Biochemist: The target is RNA-binding protein EIZ39_09855 from Bacillota, possibly just one domain of it, and the binder is a 68-residue minibinder. Here are the two sequences.
Target sequence: MSYEKVKQATQLTIGMKQTLKAVEQGMVKEVFVAKDADPKVTGKIALLCKEKNIPVEIVDSMKQLGKACGIEVGAATAAILIHE
Starting binder: MTRQEVAVYLDNAAIFGYLPDPRRLVRAFRSLGMSRREIREMISEHEEDGSEAGKEYMRELLEEVANQ

Backbone model:
């Protein structure tokens, strides 16, 4: 399941703002977007990822993504970073 | 609430234009020892990409924090 990748990630950024910054800086390996997040807001991330050839995976919900990230707050997006 | 959780919570407020428990956020700022300047910067960063309802809500949050 896609959540397992998030749970096992050593370098993870969480949230729409942080993910956008990381993608713009070329630091992102893969992006996760929650299906129930507002597509107007998350669409910026998806478009930018397409332009930069970064895989985007759609996950079930903000609640489940937040849980997979190890936080008690729902997350609209998360990104696994290219470390080193 | 950690600093990372606060950032994600603010992200949600900017997206949806409300929070179910904004006092949780205020308590988290105090617990983390954030200065008023740091709090304003953080809230303002999340406001930029939010909805119009979210921008208005973030301004209300800044006022509430400033009154602490």
């Amino acid at each position: 399941m896609s959540y397992e990748k998030v749970k096992q990630a050593t370098q993870l950024t969480i949230g729409m703002k942080q993910t956008l910054k990381a993608v713009e800086q070329g630091m992102v390996k893969e992006v996760f977007v929650a299906k129930d997040a507002d597509p107007k807001v998350t669409g910026k991330i998806a478009l930018l990822c397409k332009e930069k050839n970064i895989p985007v995976e759609i996950v079930d919900s903000m609640k489940q993504l937040g849980k997979a990230c190890g936080i008690e707050v729902g997350a609209a997006t998360a990104a696994i970073l290219i470390h080193e | 609430m950690t600093r990372q959780e606060v950032a994600v919570y603010l992200d949600n407020a900017a997206i949806f234009g409300y929070l179910p428990d904004p006092r949780r956020l205020v308590r988290a700022f105090r617990s983390l020892g954030m200065s008023r300047r740091e709090i304003r910067e953080m809230i303002s960063e999340h406001e930029e990409d939010g909805s119009e309802a979210g921008k208005e809500y973030m301004r209300e949050l800044l006022e509430e924090v400033a009154n602490q």
Where on the target does the binder sit?

Structural biologist: On a patch built from several segments: I14, G15, M16 and K17; then A37, D38, V41 and T42; then M62; and the stretch from I71 to A76. It is mostly hydrophobic, with a positive charge at K17 and negative ones at D38 and E72. Each effect we discuss rests on how a structure prediction model rates the interface, so structures and outcomes alike are computed, not measured. The starting binder has no pose that can be trusted, so its contacts can't be read.

Biochemist: Take Y9L on binder helix 1 with H46Y on helix 3. Can I order that pair without worrying about losing binding?

Structural biologist: Yes, binding is predicted to improve, and both substitutions carry forward into the new incumbent. A readable pose appears, with binder L9 against target V73 and binder Y46 against target K17. Leucine plausibly suits a hydrophobic neighbor like V73, but the two changes aren't separated.

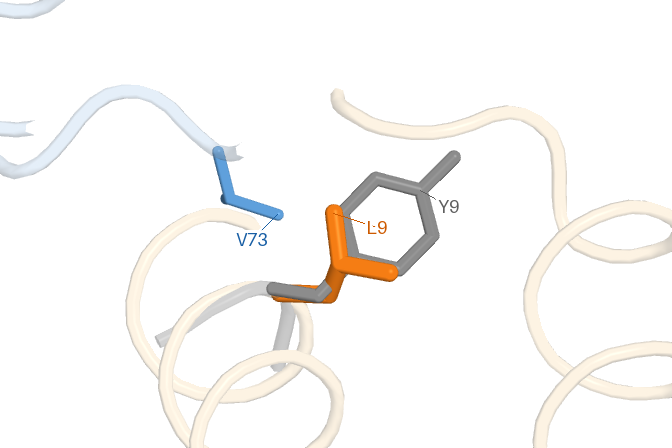
Close-up of Y9L, with the old side chain in gray, the new one in orange and target residue V73 in blue. Dashes in these pictures mark polar contacts in a single prediction; the discussion ignores those that don't recur across predictions.

Biochemist: Next, F16P on helix 1 with Y46L on helix 3. Tag the variant: better, worse or tie?

Structural biologist: Worse, by prediction, so the incumbent stays. Its F16 packs against target A37, D38 and M62, and its Y46 against K17. The variant has no reliable pose to show what replaces them. Proline tends to disrupt helices, which may be part of the trouble, though Y46L could contribute too.

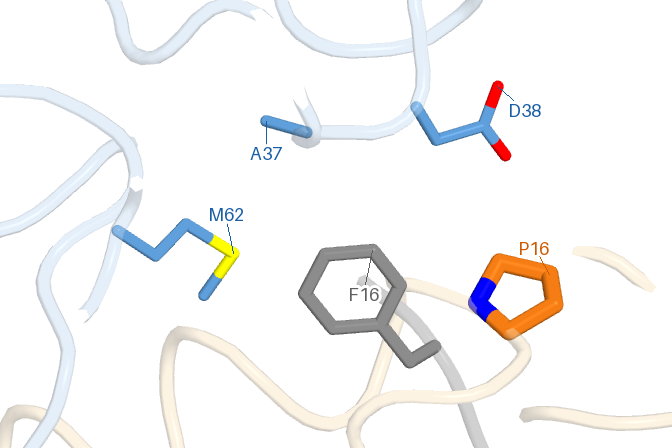
Close-up of F16P, with target residues A37, D38 and M62.

Biochemist: V8F on helix 1 plus Y46F on helix 3. Would this variant bind the target less well than the incumbent?

Structural biologist: Yes, far less well, as modelled, and neither change is kept. V8 in the incumbent nestles among target I14, I71, V73 and A75, while Y46 covers K17. The variant's pose is too uncertain to read. Phenylalanine is much bulkier than valine, so crowding at position 8 is a reasonable inference, not a proven cause.

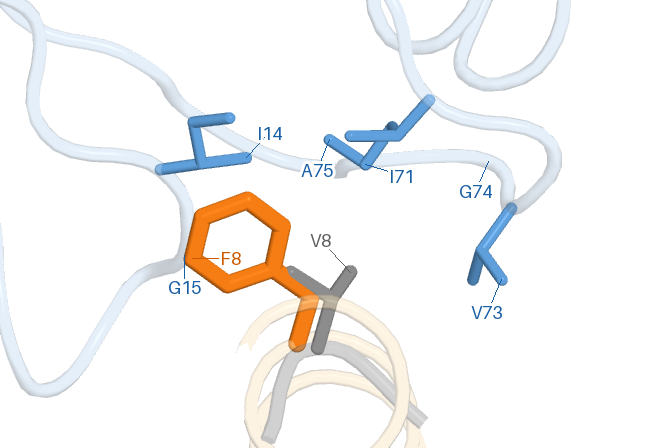
Close-up of V8F, laid onto the earlier design's pose, with target residues I14, G15, I71, V73, G74 and A75.

Biochemist: N12L and F16M, both on helix 1. Is their effect on affinity positive, negative or null?

Structural biologist: Negative, and strongly so in the prediction; the incumbent stands. There, the N12 side chain hydrogen-bonds to the backbone of target G74 and also touches M62, while F16 covers A37, D38 and M62. No dependable pose survives the pair. Leucine can't make N12's hydrogen bond, a likely cost, but the share due to F16M is unknown.

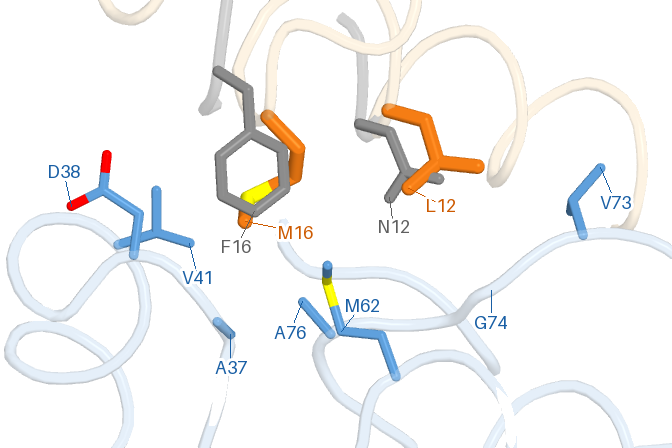
Close-up of F16M and N12L, with target residues A37, D38, V41, M62, V73, G74 and A76.

Biochemist: Three substitutions on helix 1: V8T, L9F and F16M. Can I order them together without worrying about losing binding?

Structural biologist: No, predicted binding drops, and none of the three is carried forward. T8 still meets target I71, V73 and A75 but gives up I14, which binder Q4 now touches instead. F9 stays on V73, as L9 does. M16 in the binder keeps M62 but loses A37 and D38. Threonine is more polar than valine, which may suit this hydrophobic pocket less, though the three effects can't be split.

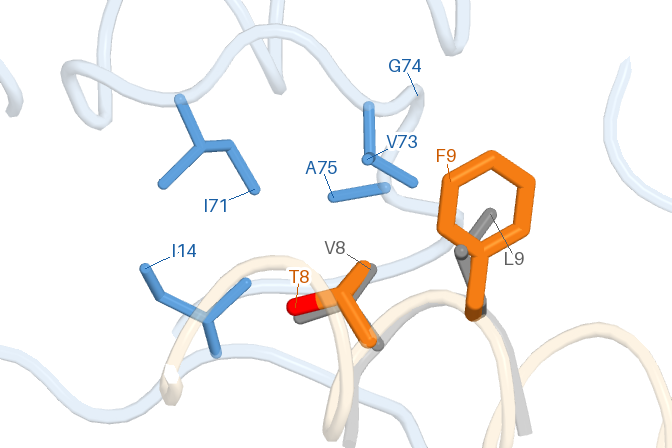
Close-up of V8T and L9F, with target residues I14, I71, V73, G74 and A75.

Biochemist: E45K, alone, on helix 3. Better, worse or tie?

Structural biologist: Better, in the prediction, so K45 joins the incumbent. The direct contact is unchanged: the binder's backbone at position 45 hydrogen-bonds to target K17 before and after. Elsewhere, binder I15 moves from V41 to K17, and binder F16 trades M62 for M16 and V41. A second lysine near K17 isn't an obvious gain, and the contacts don't settle why it helps.

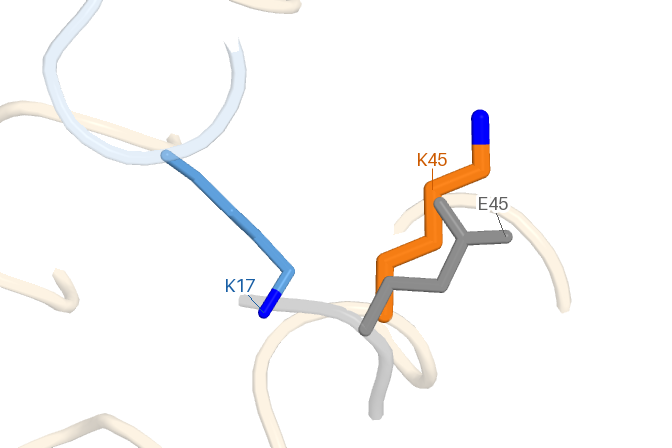
Close-up of E45K, with target residue K17.

Biochemist: R24N, a single substitution on helix 2. Would it bind the target less well than the incumbent?

Structural biologist: Yes, much less well, according to the model, and R24 stays. It only grazes target E72 and V73, yet N24 has no lasting contact at all. The variant also loses the hydrogen bond from binder Y18's side chain to the backbone of D38. Arginine's positive charge near the acidic E72 may be what matters, since asparagine is neutral.

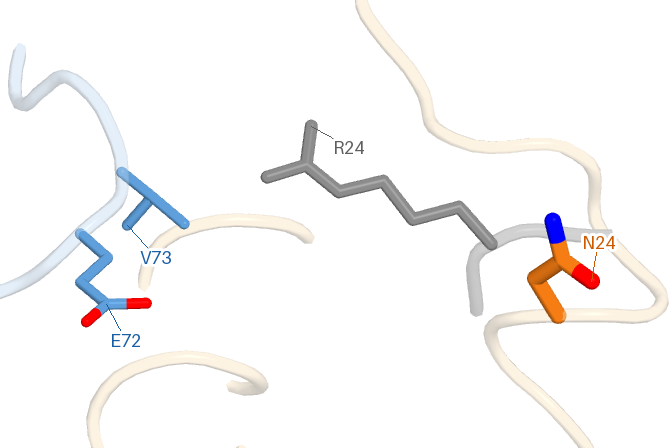
Close-up of R24N, with target residues E72 and V73.

Biochemist: L9A and I15F on helix 1, with R24K on helix 2. Is the effect on affinity positive, negative or null?

Structural biologist: Null: the variant is expected to bind about as well, and the incumbent is left unchanged. A9 makes only a faint contact with V73, while F15 keeps I15's place on target M16 and K17. K24 lacks a steady contact but retains the positive charge. V8 loses A75, Y18 loses its hydrogen bond to D38, and F16 gains contact with D38. Gains and losses may offset each other, but which ones do isn't resolved.

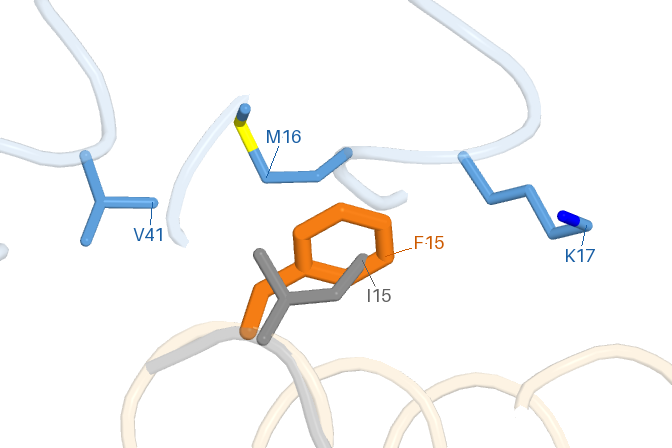
Close-up of I15F, with target residues M16, K17 and V41.

Biochemist: E47K on helix 3 and G50A in the loop after it. Can I order this pair without worrying about losing binding?

Structural biologist: No, binding is predicted to fall sharply, and both are left out. Neither position has a steady target contact, before or after. The shifts are elsewhere: binder I15 swaps K17 for V41, and F16 swaps M16 and V41 for M62. That describes a changed pose without explaining it.

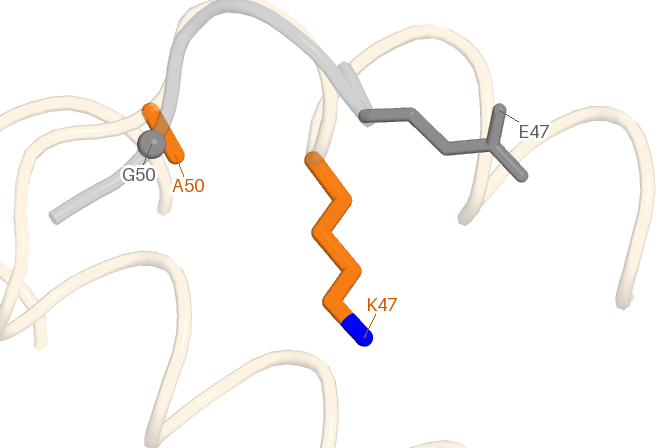
Close-up of E47K and G50A, with no target residue close enough to be drawn.

Biochemist: Then E47K by itself, on the same incumbent. Better, worse or tie?

Structural biologist: Worse, by prediction, so E47 remains. This isolates the substitution: E47K is enough to cause a loss without G50A. Position 47 still touches nothing on the target, so the contacts offer no reason.

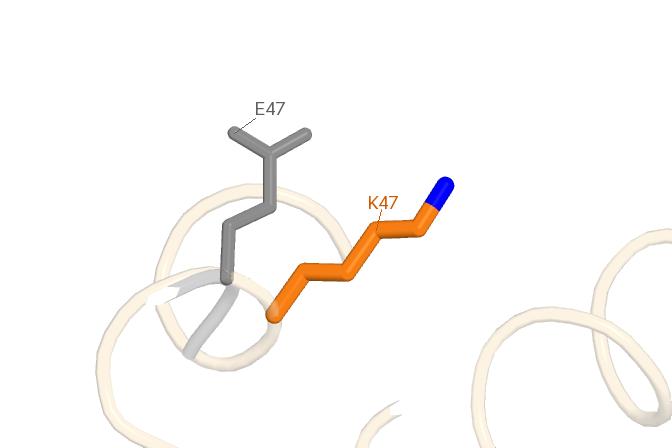
Close-up of E47K, with no target residue close enough to be drawn.

Biochemist: I15Y on helix 1, S44A on helix 3 and E64L on helix 4. Would that variant bind less well than the incumbent?

Structural biologist: No, it is predicted to bind better, and all three substitutions carry forward. Y15 packs against target M16 and K17, just as I15 does, while positions 44 and 64 have no steady contact in either version. V8 even loses A75. Tyrosine's larger aromatic surface may help over K17, but the other two changes could deserve the credit.

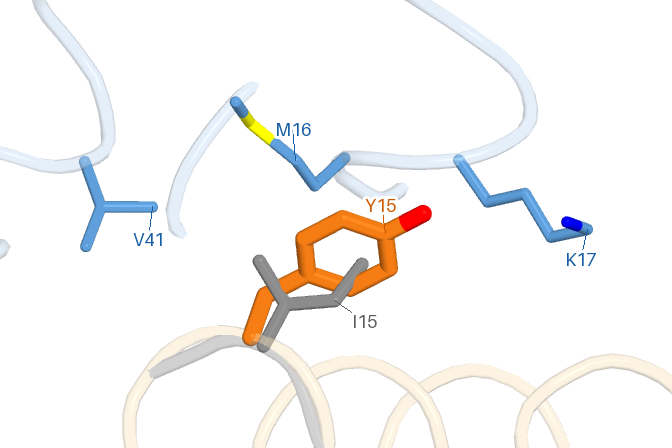
Close-up of I15Y, with target residues M16, K17 and V41.

Biochemist: Two tryptophans on helix 1, N12W and F16W. Positive, negative or null for affinity?

Structural biologist: Negative, by a wide margin in the model; N12 and F16 stay. In the incumbent, N12 hydrogen-bonds through its side chain to the backbone of G74, and F16 rests on target M16, V41, T42 and A76. The variant's pose can't be trusted. Tryptophan is larger than either original residue, so a poor fit is plausible, at one position or both.

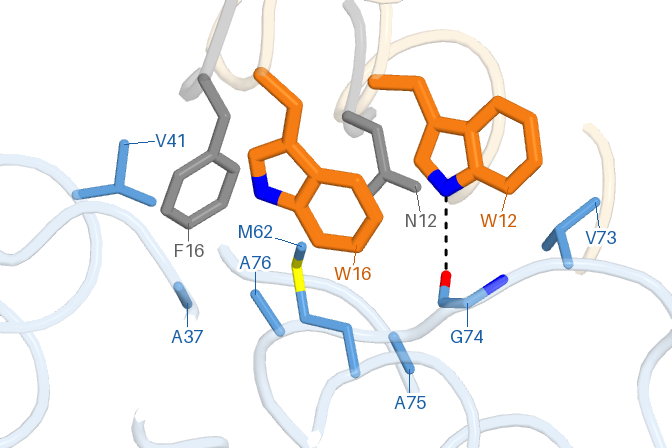
Close-up of F16W and N12W, with target residues A37, V41, M62, V73, G74, A75 and A76.

Biochemist: Y15H and F16D, neighbors on helix 1. Can I order them without worrying about losing binding?

Structural biologist: No, a large loss is predicted, and neither is adopted. H15 keeps target M16 but exchanges K17 for V41. D16 gives up F16's hydrophobic contacts and sits near target D38, which carries the same negative charge. That repulsion is a likely contributor, though Y15H changes alongside it.

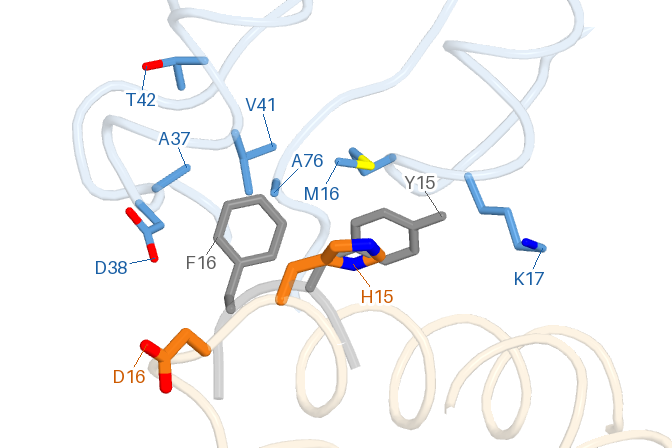
Close-up of F16D and Y15H, with target residues M16, K17, A37, D38, V41, T42 and A76.

Biochemist: E5Q with N12L, again on helix 1. Better, worse or tie?

Structural biologist: Far worse, as computed, so the incumbent holds. Its E5 packs against I71, E72 and V73, and its side chain hydrogen-bonds to the backbone of E72; N12 does the same to G74. The variant gives no reliable pose. Leucine can't replace N12's hydrogen bond, which probably hurts, while the cost of E5Q alone stays open.

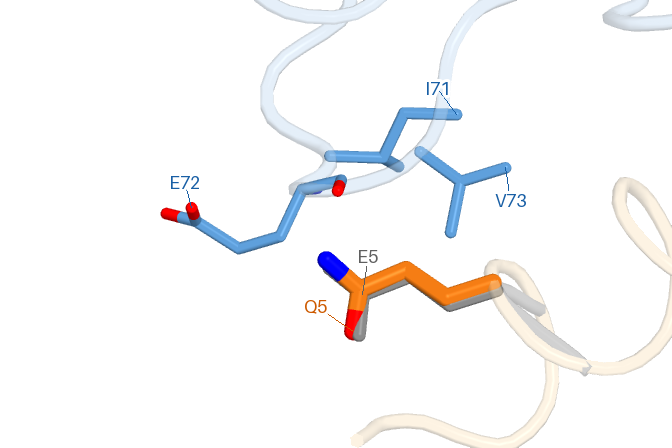
Close-up of E5Q, laid onto the earlier design's pose, with target residues I71, E72 and V73.

Biochemist: Y15I and F16N on helix 1. Would this variant bind less well than the incumbent?

Structural biologist: Yes, far less well, by prediction, and Y15 and F16 are retained. I15 still covers target M16 and K17 and adds V41, and V8 regains A75. N16, however, only skims A37, D38, V41 and A76. Asparagine is small and polar, a likely poor substitute for phenylalanine's hydrophobic ring, though Y15I may also play a part.

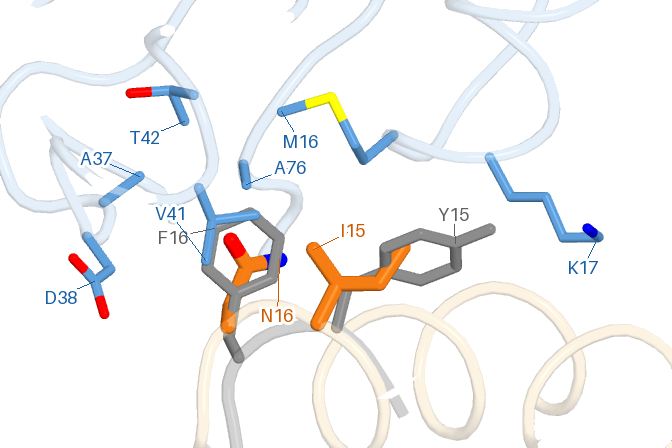
Close-up of F16N and Y15I, with target residues M16, K17, A37, D38, V41, T42 and A76.

Biochemist: V6I on helix 1 with G50A in the loop. Is the effect on affinity positive, negative or null?

Structural biologist: Positive, in the prediction, and both substitutions are carried forward. Neither residue steadily touches the target before or after. V8 picks up A75, while E5 loses its packing on E72. Those small shifts don't clearly explain the gain, and the two changes aren't separated.

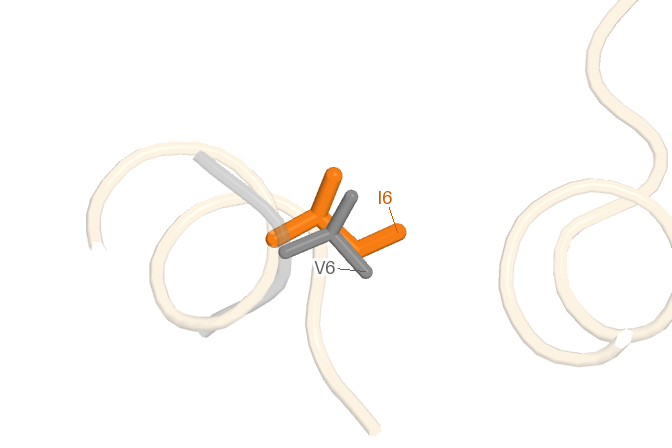
Close-up of V6I, with no target residue close enough to be drawn.

Biochemist: So which design is the overall best?

Structural biologist: This one, which combines Y9L, H46Y, E45K, I15Y, S44A, E64L, V6I and G50A. It is predicted to bind far better than the starting binder, with a confident modelled interface. Whether it really binds is unknown.
Best design: MTRQEIAVLLDNAAYFGYLPDPRRLVRAFRSLGMSRREIREMIAKYEEDASEAGKEYMRELLELVANQ

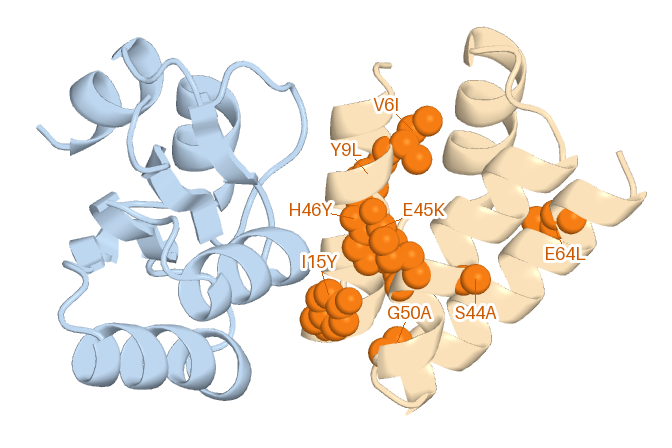
The whole complex, with the target in pale blue, the binder in pale orange and the side chains that differ from the start as orange spheres.

Biochemist: What does this target want from a binder?

Structural biologist: The predictions favor a helix 1 that carries most of the interface. Position 16 wants phenylalanine: proline, methionine, tryptophan, aspartate and asparagine all appear in losing variants, though always with other changes. Position 8 favors valine, small and hydrophobic, among I14, I71, V73 and A75; phenylalanine and threonine both sit in losing combinations. Leucine at 9 suits V73, but alanine appears in a tie, so that preference is loose. At 15, a side chain that covers M16 and K17 fits, with tyrosine in the best design.

Polar groups matter too. N12 and E5 hydrogen-bond to the backbones of G74 and E72, and replacing N12 with leucine or tryptophan goes with large predicted losses, never tested alone. D11 reaches the backbones of M16 and K17, and Y18 that of D38; neither was varied. Around K17, the model favors Y46 packing and a D49 salt bridge.

Away from the main contacts, keep R24 or at least its positive charge, and keep E47, since R24N and E47K each lose on their own. Avoid negative charge near D38, polar replacements for F16, and bulk at position 8. And don't judge a position by contacts alone: E45K is predicted to help without any new contact of its own.